# Mutating a nanobody against a Flavobacterium histidine kinase

The target is a histidine kinase from Flavobacterium, possibly just one domain of it: MEQPNIEYFEKLSNNNVSFKQKLIDIVKYEFPLELSDYESLIKNDKLKEASEIVHKLKHKIGVLGMTNSYVLAETFEHSLRDGGTENQAEFESVLVTVKVFIDQL

The starting nanobody, numbered sequentially rather than by an antibody scheme: EVQLVESGGGVVQPGGSLRLSCAASGFIFRIYIMYWYRQAAGIERELIASITRSGIIKYVDSVKGRFTISRDNSENTMYLQMNSLRAEDTGLYYCTAFALKAVGPGHYEASEYWGQGTLVTVSS

Co-folded model of the target and the binder:
Amino acid sequence: MEQPNIEYFEKLSNNNVSFKQKLIDIVKYEFPLELSDYESLIKNDKLKEASEIVHKLKHKIGVLGMTNSYVLAETFEHSLRDGGTENQAEFESVLVTVKVFIDQL
Amino acid sequence: EVQLVESGGGVVQPGGSLRLSCAASGFIFRIYIMYWYRQAAGIERELIASITRSGIIKYVDSVKGRFTISRDNSENTMYLQMNSLRAEDTGLYYCTAFALKAVGPGHYEASEYWGQGTLVTVSS
């Protein structure tokens, strides 16, 4: 199972602790809201709107170093735009993994 | 050209109020997290308040209940309402904008901009 990490944040921040914390804050504050929005939109079958939220979640997955999960999220995003739900269960498993990581930051 | 211009600083008595503004240009304001920092003479800049692009607000304990951060994305402006001002609030107040952007396949860059600061003096 691919796991998130903050190594990319450390690279971008170049050991600046305040700068790294700002990167962490982006994912820590925004991910829970985006997750909630995603869950609501999927529950109400608003697939095109859900694709817009998956786009945001995809980038958070990517910046957390989850390269394989990023590709999975991108496929799901495109499927939602086309009215499908390809890879929905697998994508939601990635979101659970990310949530656990984000909650411990 | 990117600009963050603070205004609204001045001299007030303890217990007074000031409203700071941070006017932004040269970037897409609505996708940035906005911060207020302050710096008293001889010490490091201190983060005092933040507001995310989705409107999540955080304050440090020393200003909580007295300061209110807000943003108006249509005017590209962030505000800091400062009430019940104290001598220890004296300092140079900076606004900062921060975002993480995709710049290529699998690559991201952080953008951070700072204003020049506006001086707040609280003296009896």
């Amino acid at each position: 199972m691919e796991q998130p990490n903050i190594e990319y944040f450390e690279k971008l921040s170049n050991n600046n602790v305040s700068f790294k914390q700002k990167l962490i804050d982006i994912v820590k504050y925004e991910f829970p809201l985006e997750l909630s929005d995603y869950e609501s939109l999927i529950k109400n079958d608003k697939l095109k709107e859900a694709s817009e939220i998956v786009h945001k979640l995809k980038h958070k997955i990517g910046v957390l170093g989850m390269t394989n999960s990023y590709v999975l999220a991108e496929t799901f995003e495109h499927s939602l735009r086309d009215g499908g739900t390809e890879n929905q269960a697998e994508f939601e498993s990635v979101l659970v993994t990310v949530k656990v990581f984000i909650d411990q930051l | 050209e990117v600009q963050l211009v603070e205004s609204g600083g001045g001299v007030v008595q303890p217990g007074g109020s000031l409203r700071l503004s941070c006017a932004a240009s040269g970037f897409i304001f609505r996708i940035y997290i906005m911060y207020w920092y302050r710096q008293a003479a001889g010490i490091e800049r201190e983060l005092i308040a933040s507001i995310t692009r989705s409107g999540i607000i955080k304050y440090v304990d020393s200003v909580k209940g007295r300061f209110t951060i807000s943003r108006d994305n249509s005017e590209n402006t962030m505000y800091l309402q400062m009430n019940s001002l104290r001598a220890e609030d004296t300092g140079l107040y900076y606004c900062t904008a921060f975002a993480l952007k995709a710049v290529g396949p699998g690559h991201y860059e952080a953008s951070e901009y700072w204003g020049q600061g506006t001086l707040v003096t609280v003296s009896s």

Every structure and outcome here is a computed prediction, not a measurement.

## Step 1: Positions 100 and 107

If the binder is mutated from L to P at position 100 and H to G at position 107, binding is predicted to be far poorer. In the starting design, our first reference, CDR3 residue L100 rests against the target's L23 and V63, while H107 only grazes target Y8. The variant has no reliable pose. Proline may cost hydrophobic contact and glycine may loosen the loop, but their effects cannot be separated.

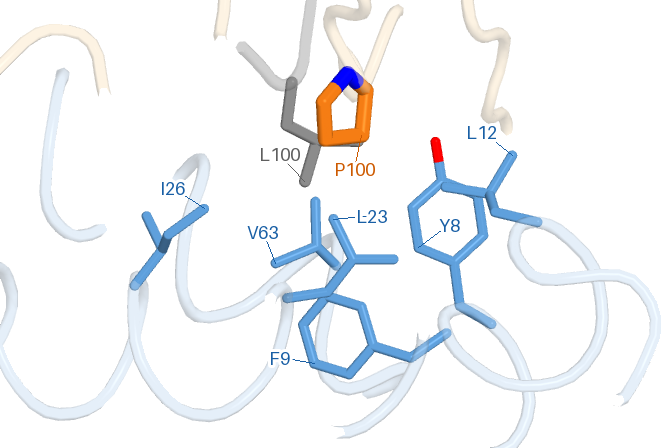
L to P at position 100, with the old side chain gray, the new one orange and target residues, including L23 and V63, blue. The close-ups each come from a single predicted structure, whose polar contacts are dashed; a bond that most other predictions lack is treated as absent in the text.

## Step 2: Positions 58 and 106

Next to the reference, the variant with K to R at position 58 and G to L at position 106 is predicted to bind far better. In CDR2, R58 keeps lysine's contact with target Y29 and adds a hydrogen bond to it. In CDR3, G106 hardly reached target Y8, whereas L106 lies against the target's G62, T67 and Y70. Leucine plausibly buries surface that glycine cannot, though either mutation could contribute. Both carry forward into a new reference.

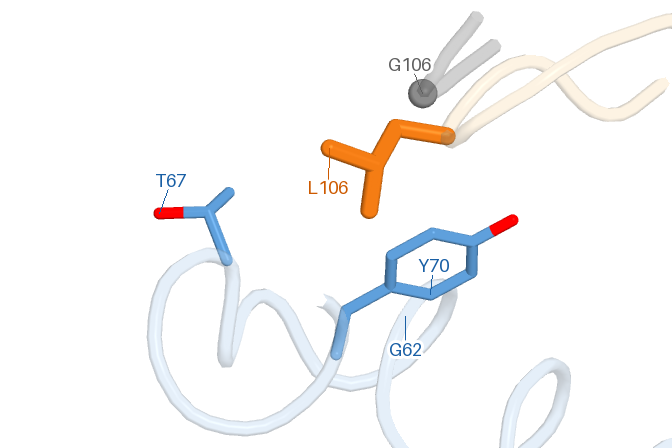
G to L at position 106, with target residues G62, T67 and Y70.

## Step 3: Positions 54 and 108

Introduced into this binder, S to I at position 54 and Y to S at position 108 are a predicted setback. CDR2 position 54 skims target L33 either way. In CDR3, Y108 nestles among the target's Y8, H59, G62 and V63 and hydrogen bonds to H59. Serine keeps only a backbone hydrogen bond to target Y8, so the missing ring is the likelier cause. Neither mutation is kept.

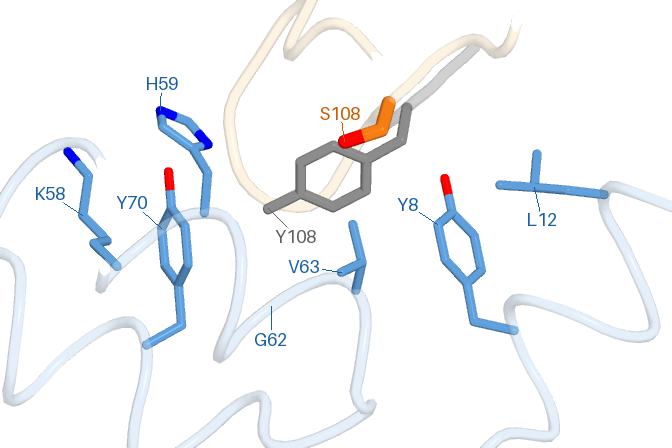
Y to S at position 108, among target residues including Y8, H59, G62 and V63.

## Step 4: Positions 100 and 108

L to V at position 100 with Y to L at position 108: a far worse binder, by prediction. The shorter V100 trades the target's L23 and V63 for I26. L108 finds hydrophobic partners in target Y8, F9, L12 and V63, but loses the hydrogen bonds to H59. Binder L106 also leaves target Y70. Hydrophobic character alone seems insufficient in this loop, and the reference stands.

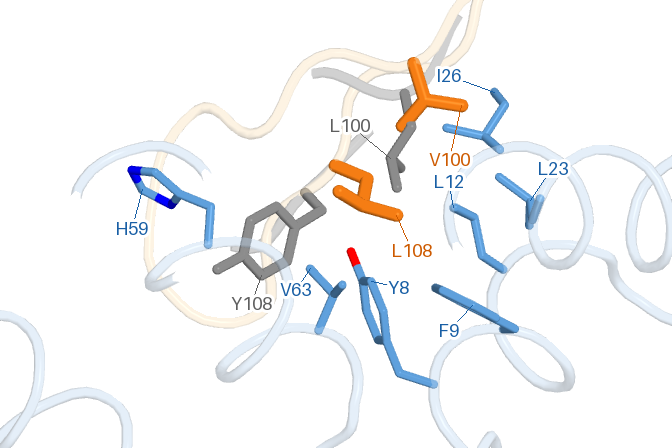
Y to L at position 108 and L to V at position 100, near target Y8, I26, H59 and V63.

## Step 5: Positions 33 and 35

Computed for I to F at position 33 and Y to Q at position 35: tighter binding. Both sit in CDR1. F33 keeps isoleucine's contact with target I26 and extends to E30, while Q35 largely gives up tyrosine's contact with target K22.

Elsewhere, the binder's P105 meets target Y70, and its Y108 and A110 reach target L12. Framework Y37 loses a hydrogen bond to target K22, and binder F98 leaves target F19 and L23. The ring at 33 may cover the helix better, but the gain belongs to the pair, which joins the reference.

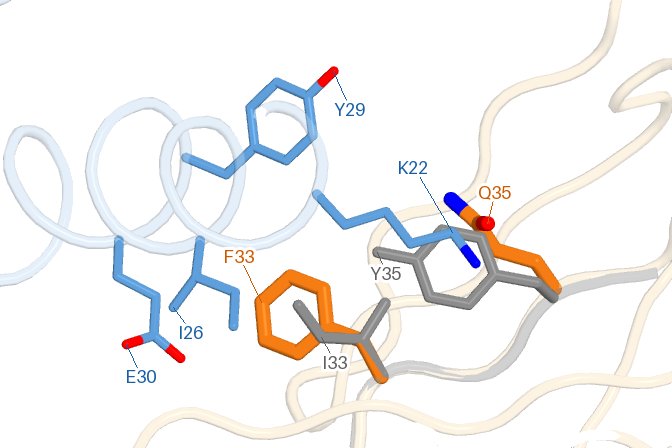
I to F at position 33 and Y to Q at position 35, with target K22, I26, Y29 and E30.

## Step 6: Positions 33 and 98

So here's the deal with F to V at position 33 and F to A at position 98: predicted binding is far worse. F33 and CDR3's F98 both lean on target I26, with F98 also against target K22. Shrinking both rings probably strips the cover from this helix, although the variant's placement is too uncertain to show it. Both mutations are dropped.

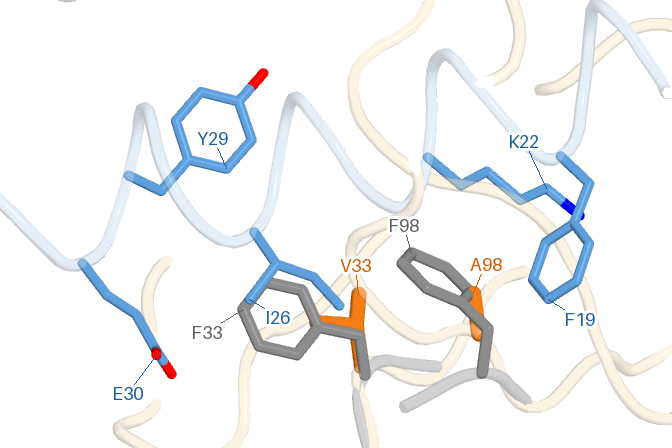
F to V at position 33 and F to A at position 98, laid onto the reference pose near target K22, I26 and E30.

## Step 7: Positions 33 and 107

If F to R at position 33 is combined with H to I at position 107, binding is expected to be much poorer. R33 abandons the target's I26 and E30 and merely brushes D25, while binder R53 loses its salt bridge to target E30. Position 107 stays peripheral, which suggests the trouble is a flexible, charged chain replacing a ring. The reference is unchanged.

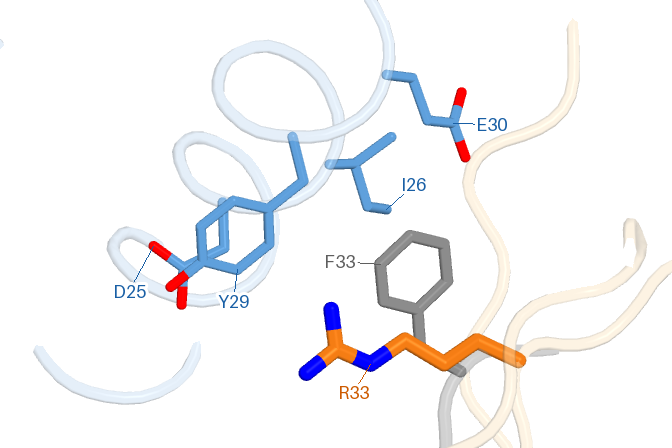
F to R at position 33, with target D25, I26, Y29 and E30.

## Step 8: Positions 53 and 58

Compared with the reference, the variant with R to G at position 53 and R to F at position 58 is modelled to bind far worse. These CDR2 arginines supplied a salt bridge to target E30 and a contact with target Y29, respectively. Neither replacement holds a steady contact, and the binder shifts, losing CDR3 contacts with target L12 and Y70. CDR2 may help orient the whole nanobody. The pair is discarded.

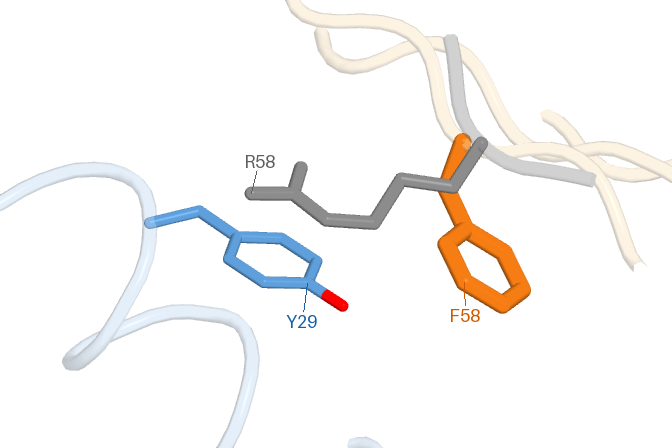
R to F at position 58, with target Y29.

## Step 9: Positions 96 and 108

In this binder, T to R at position 96 and Y to L at position 108 are a large predicted setback, and neither is kept. T96, at the base of CDR3, lies just within reach of target K22, so arginine could bring crowding and charge repulsion. Leucine again removes the tyrosine that hydrogen bonds to target H59. Without a dependable pose, both explanations remain tentative.

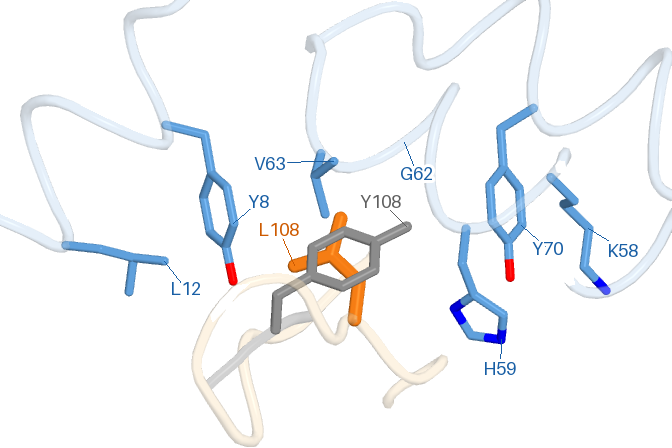
Y to L at position 108, near target Y8, L12, H59 and V63.

## Step 10: Positions 58 and 100

R to K at position 58 with L to P at position 100: a far worse predicted binder. R58 touched target Y29 and L100 touched target V63, but the variant cannot be placed with confidence. Lysine was compatible with the starting pose, whereas both variants with P100 lack a clear one. Suspicion therefore falls on proline, which restricts the backbone. The reference holds.

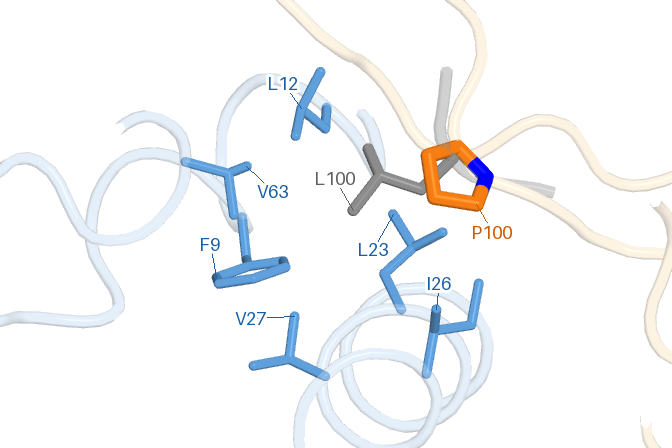
L to P at position 100, laid onto the reference pose near target L23, I26 and V63.

## Step 11: Positions 33 and 53

Computed for F to Y at position 33 and R to N at position 53: essentially unaltered binding. Y33 stays on target I26, reaches Y29 and hydrogen bonds to E30. N53 gives up the salt bridge to target E30, but also removes a positive charge near target K60. These gains and losses may cancel, and the pair is not adopted.

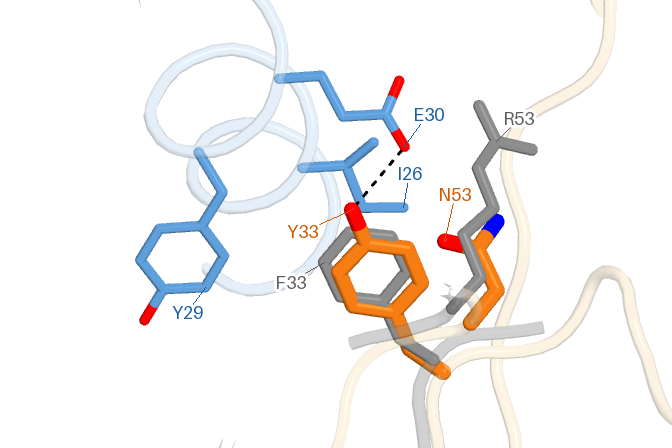
F to Y at position 33 and R to N at position 53, with target I26, Y29 and E30.

## Step 12: Positions 33 and 105

Here's the deal with F to Y at position 33 and P to K at position 105: predicted binding is about the same. Y33 keeps the ring's contacts and hydrogen bonds to target E30. In CDR3, K105 stays against target Y70 and adds a salt bridge to E74, while binder Y108 swaps one hydrogen bond from target H59 to V63. Extra polar contacts may only repay the cost of shedding water. The reference stays.

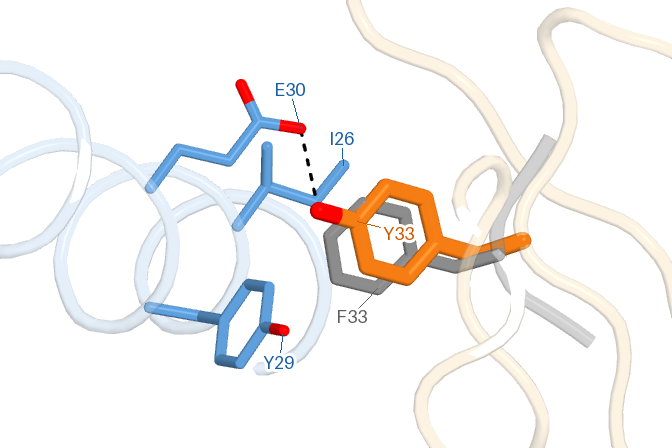
F to Y at position 33, with target I26, Y29 and E30.

## Step 13: Positions 102 and 108

If A to L at position 102 accompanies Y to I at position 108, binding is predicted to be far poorer. Both original CDR3 residues touch target H59. Leucine may be too bulky where alanine fits, and isoleucine lacks tyrosine's ring and hydroxyl. No trustworthy pose emerges to distinguish these ideas, and both mutations are set aside.

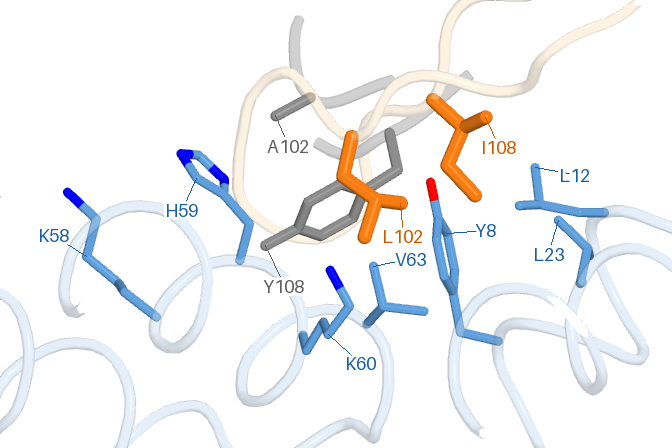
Y to I at position 108 and A to L at position 102, near target Y8, H59 and V63.

## Step 14: Positions 58 and 96

Next to the reference, the variant with R to I at position 58 and T to Q at position 96 is expected to bind far worse. Before the change, R58 rested on target Y29 and T96 scarcely met target K22. Afterwards, the binder has no well-defined placement. Those modest contacts do not explain so large a loss. Neither mutation carries forward.

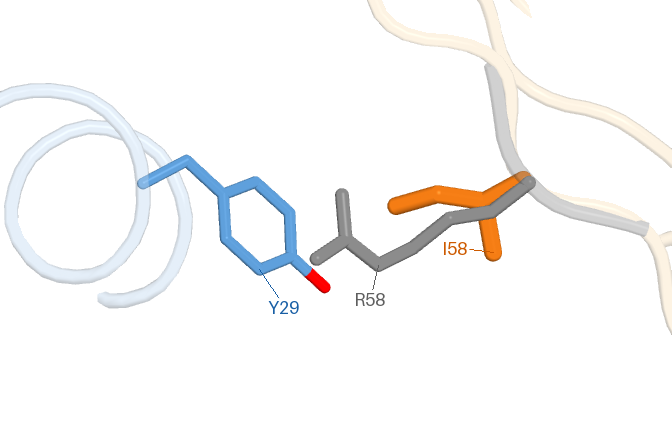
R to I at position 58, laid onto the reference pose beside target Y29.

## Step 15: Positions 104 and 111

Introduced together, G to P at position 104 and S to K at position 111 are a predicted setback. These CDR3 positions only graze target H59 and F19, respectively, before and after. Their neighbours change more: P105 leaves target Y70 and L106 leaves target G62. That suggests an altered loop shape, and the reference is retained.

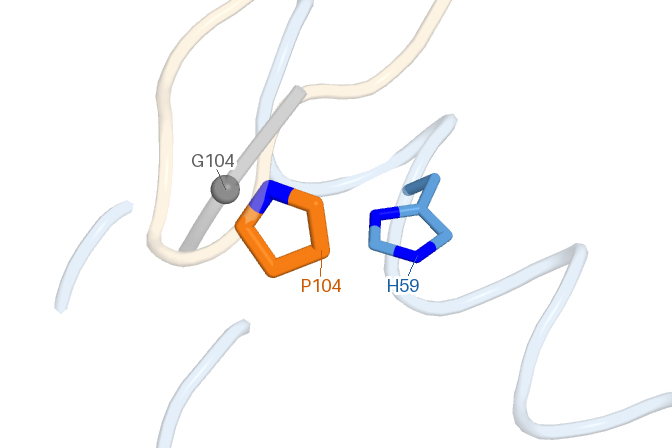
G to P at position 104, with target H59.

## Step 16: Positions 58 and 107

R to T at position 58 with H to V at position 107: no real change in predicted binding. T58 lets go of target Y29, and V107, like histidine, hardly engages target Y8. The arginine's contact seems dispensable here, though a new backbone hydrogen bond from binder L106 to target Y8 may compensate. The reference remains.

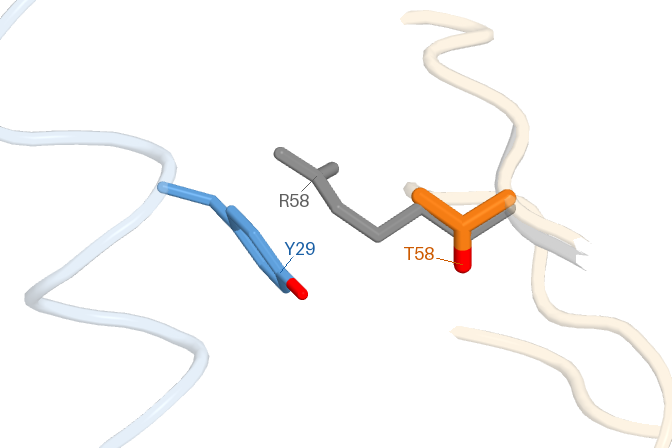
R to T at position 58, with target Y29.

## Step 17: Positions 58 and 110

Computed for R to S at position 58 and A to G at position 110: comparable binding. S58 loses target Y29, and in CDR3, G110 retains only a trace of alanine's contacts with target L12, F19 and L23. Binder F33 now reaches target Y29 and binder L106 bonds through the backbone to target Y8, perhaps offsetting the losses. Neither mutation is adopted.

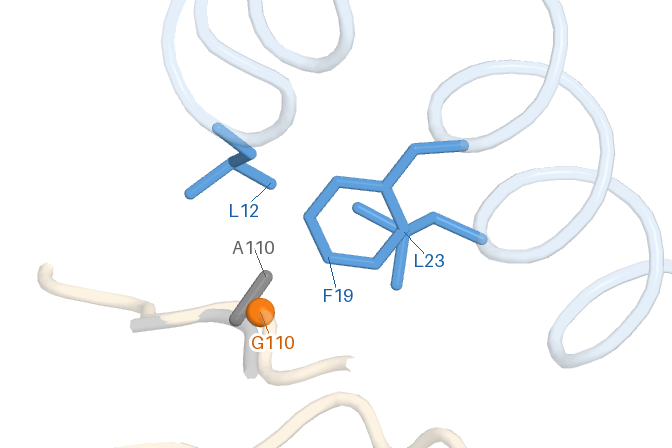
A to G at position 110, with target L12, F19 and L23.

## Step 18: Positions 104 and 109

So here's the deal with G to H at position 104 and E to K at position 109: predicted binding is worse. H104 loses glycine's faint contact with target H59, while CDR3 position 109 stays at the fringe of target L12. Binder L106 leaves target G62, as in step 15. The loop may need glycine's flexibility, though the charge reversal could also matter. The pair is dropped.

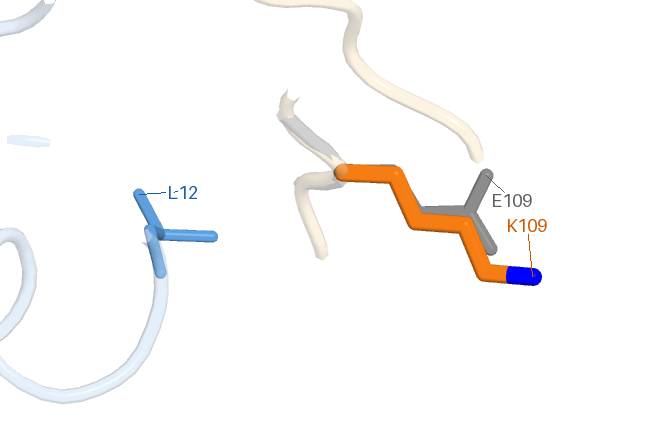
E to K at position 109, with target L12.

## Step 19: Positions 106 and 112

If L to G at position 106 is paired with E to D at position 112, binding is expected to be poorer. At the end of CDR3, D112 preserves the salt bridge to target K22 and the contact with F19. G106 gains a backbone hydrogen bond to target Y8 but surrenders G62, T67 and Y70. Together with step 2, this points to a useful role for leucine. Neither mutation is kept.

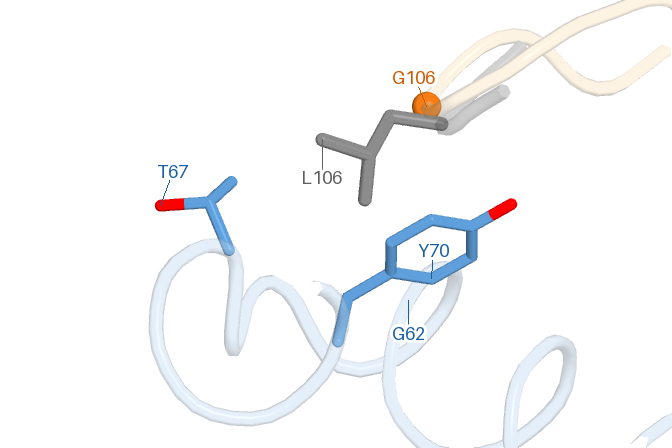
L to G at position 106, with target G62, T67 and Y70.

## What this target wants from a binder

The best design combines the mutations of steps 2 and 5, giving F33, Q35, R58 and L106. It is predicted to bind far better than the start, with a confidently modelled interface.

Its sequence is: EVQLVESGGGVVQPGGSLRLSCAASGFIFRIYFMQWYRQAAGIERELIASITRSGIIRYVDSVKGRFTISRDNSENTMYLQMNSLRAEDTGLYYCTAFALKAVGPLHYEASEYWGQGTLVTVSS

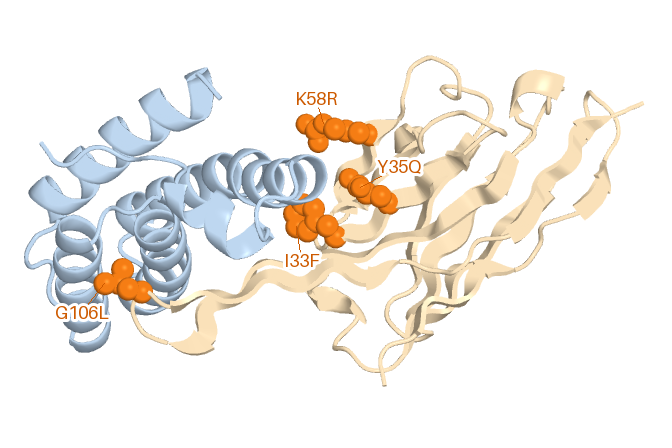
The final complex, with the target pale blue, the binder pale orange and side chains that differ from the start as orange spheres.

Because mutations came in pairs, lessons about single positions are inferences. Along the target helix bearing K22, I26 and E30, the predictions favor aromatic cover: F or Y at binder position 33, alongside F98. Around those rings, they favor an acidic residue at 112 for target K22 and a polar partner for target E30, either R53 or Y33.

In CDR3, they favor leucine at 100 against target V63 and leucine at 106 over target G62, T67 and Y70. Tyrosine at 108 combines broad packing with hydrogen bonds to target H59, and every variant replacing it fares worse.

The predictions argue against shrinking both rings at 33 and 98, arginine at 33, and proline or valine at 100. Larger residues at 96, 102 and 104 also look risky. Position 58 tolerates small polar residues, whereas both variants with a hydrophobic residue there do badly. Overall, the predictions favor well-fitted packing and a preserved CDR3 shape over simply adding polar contacts.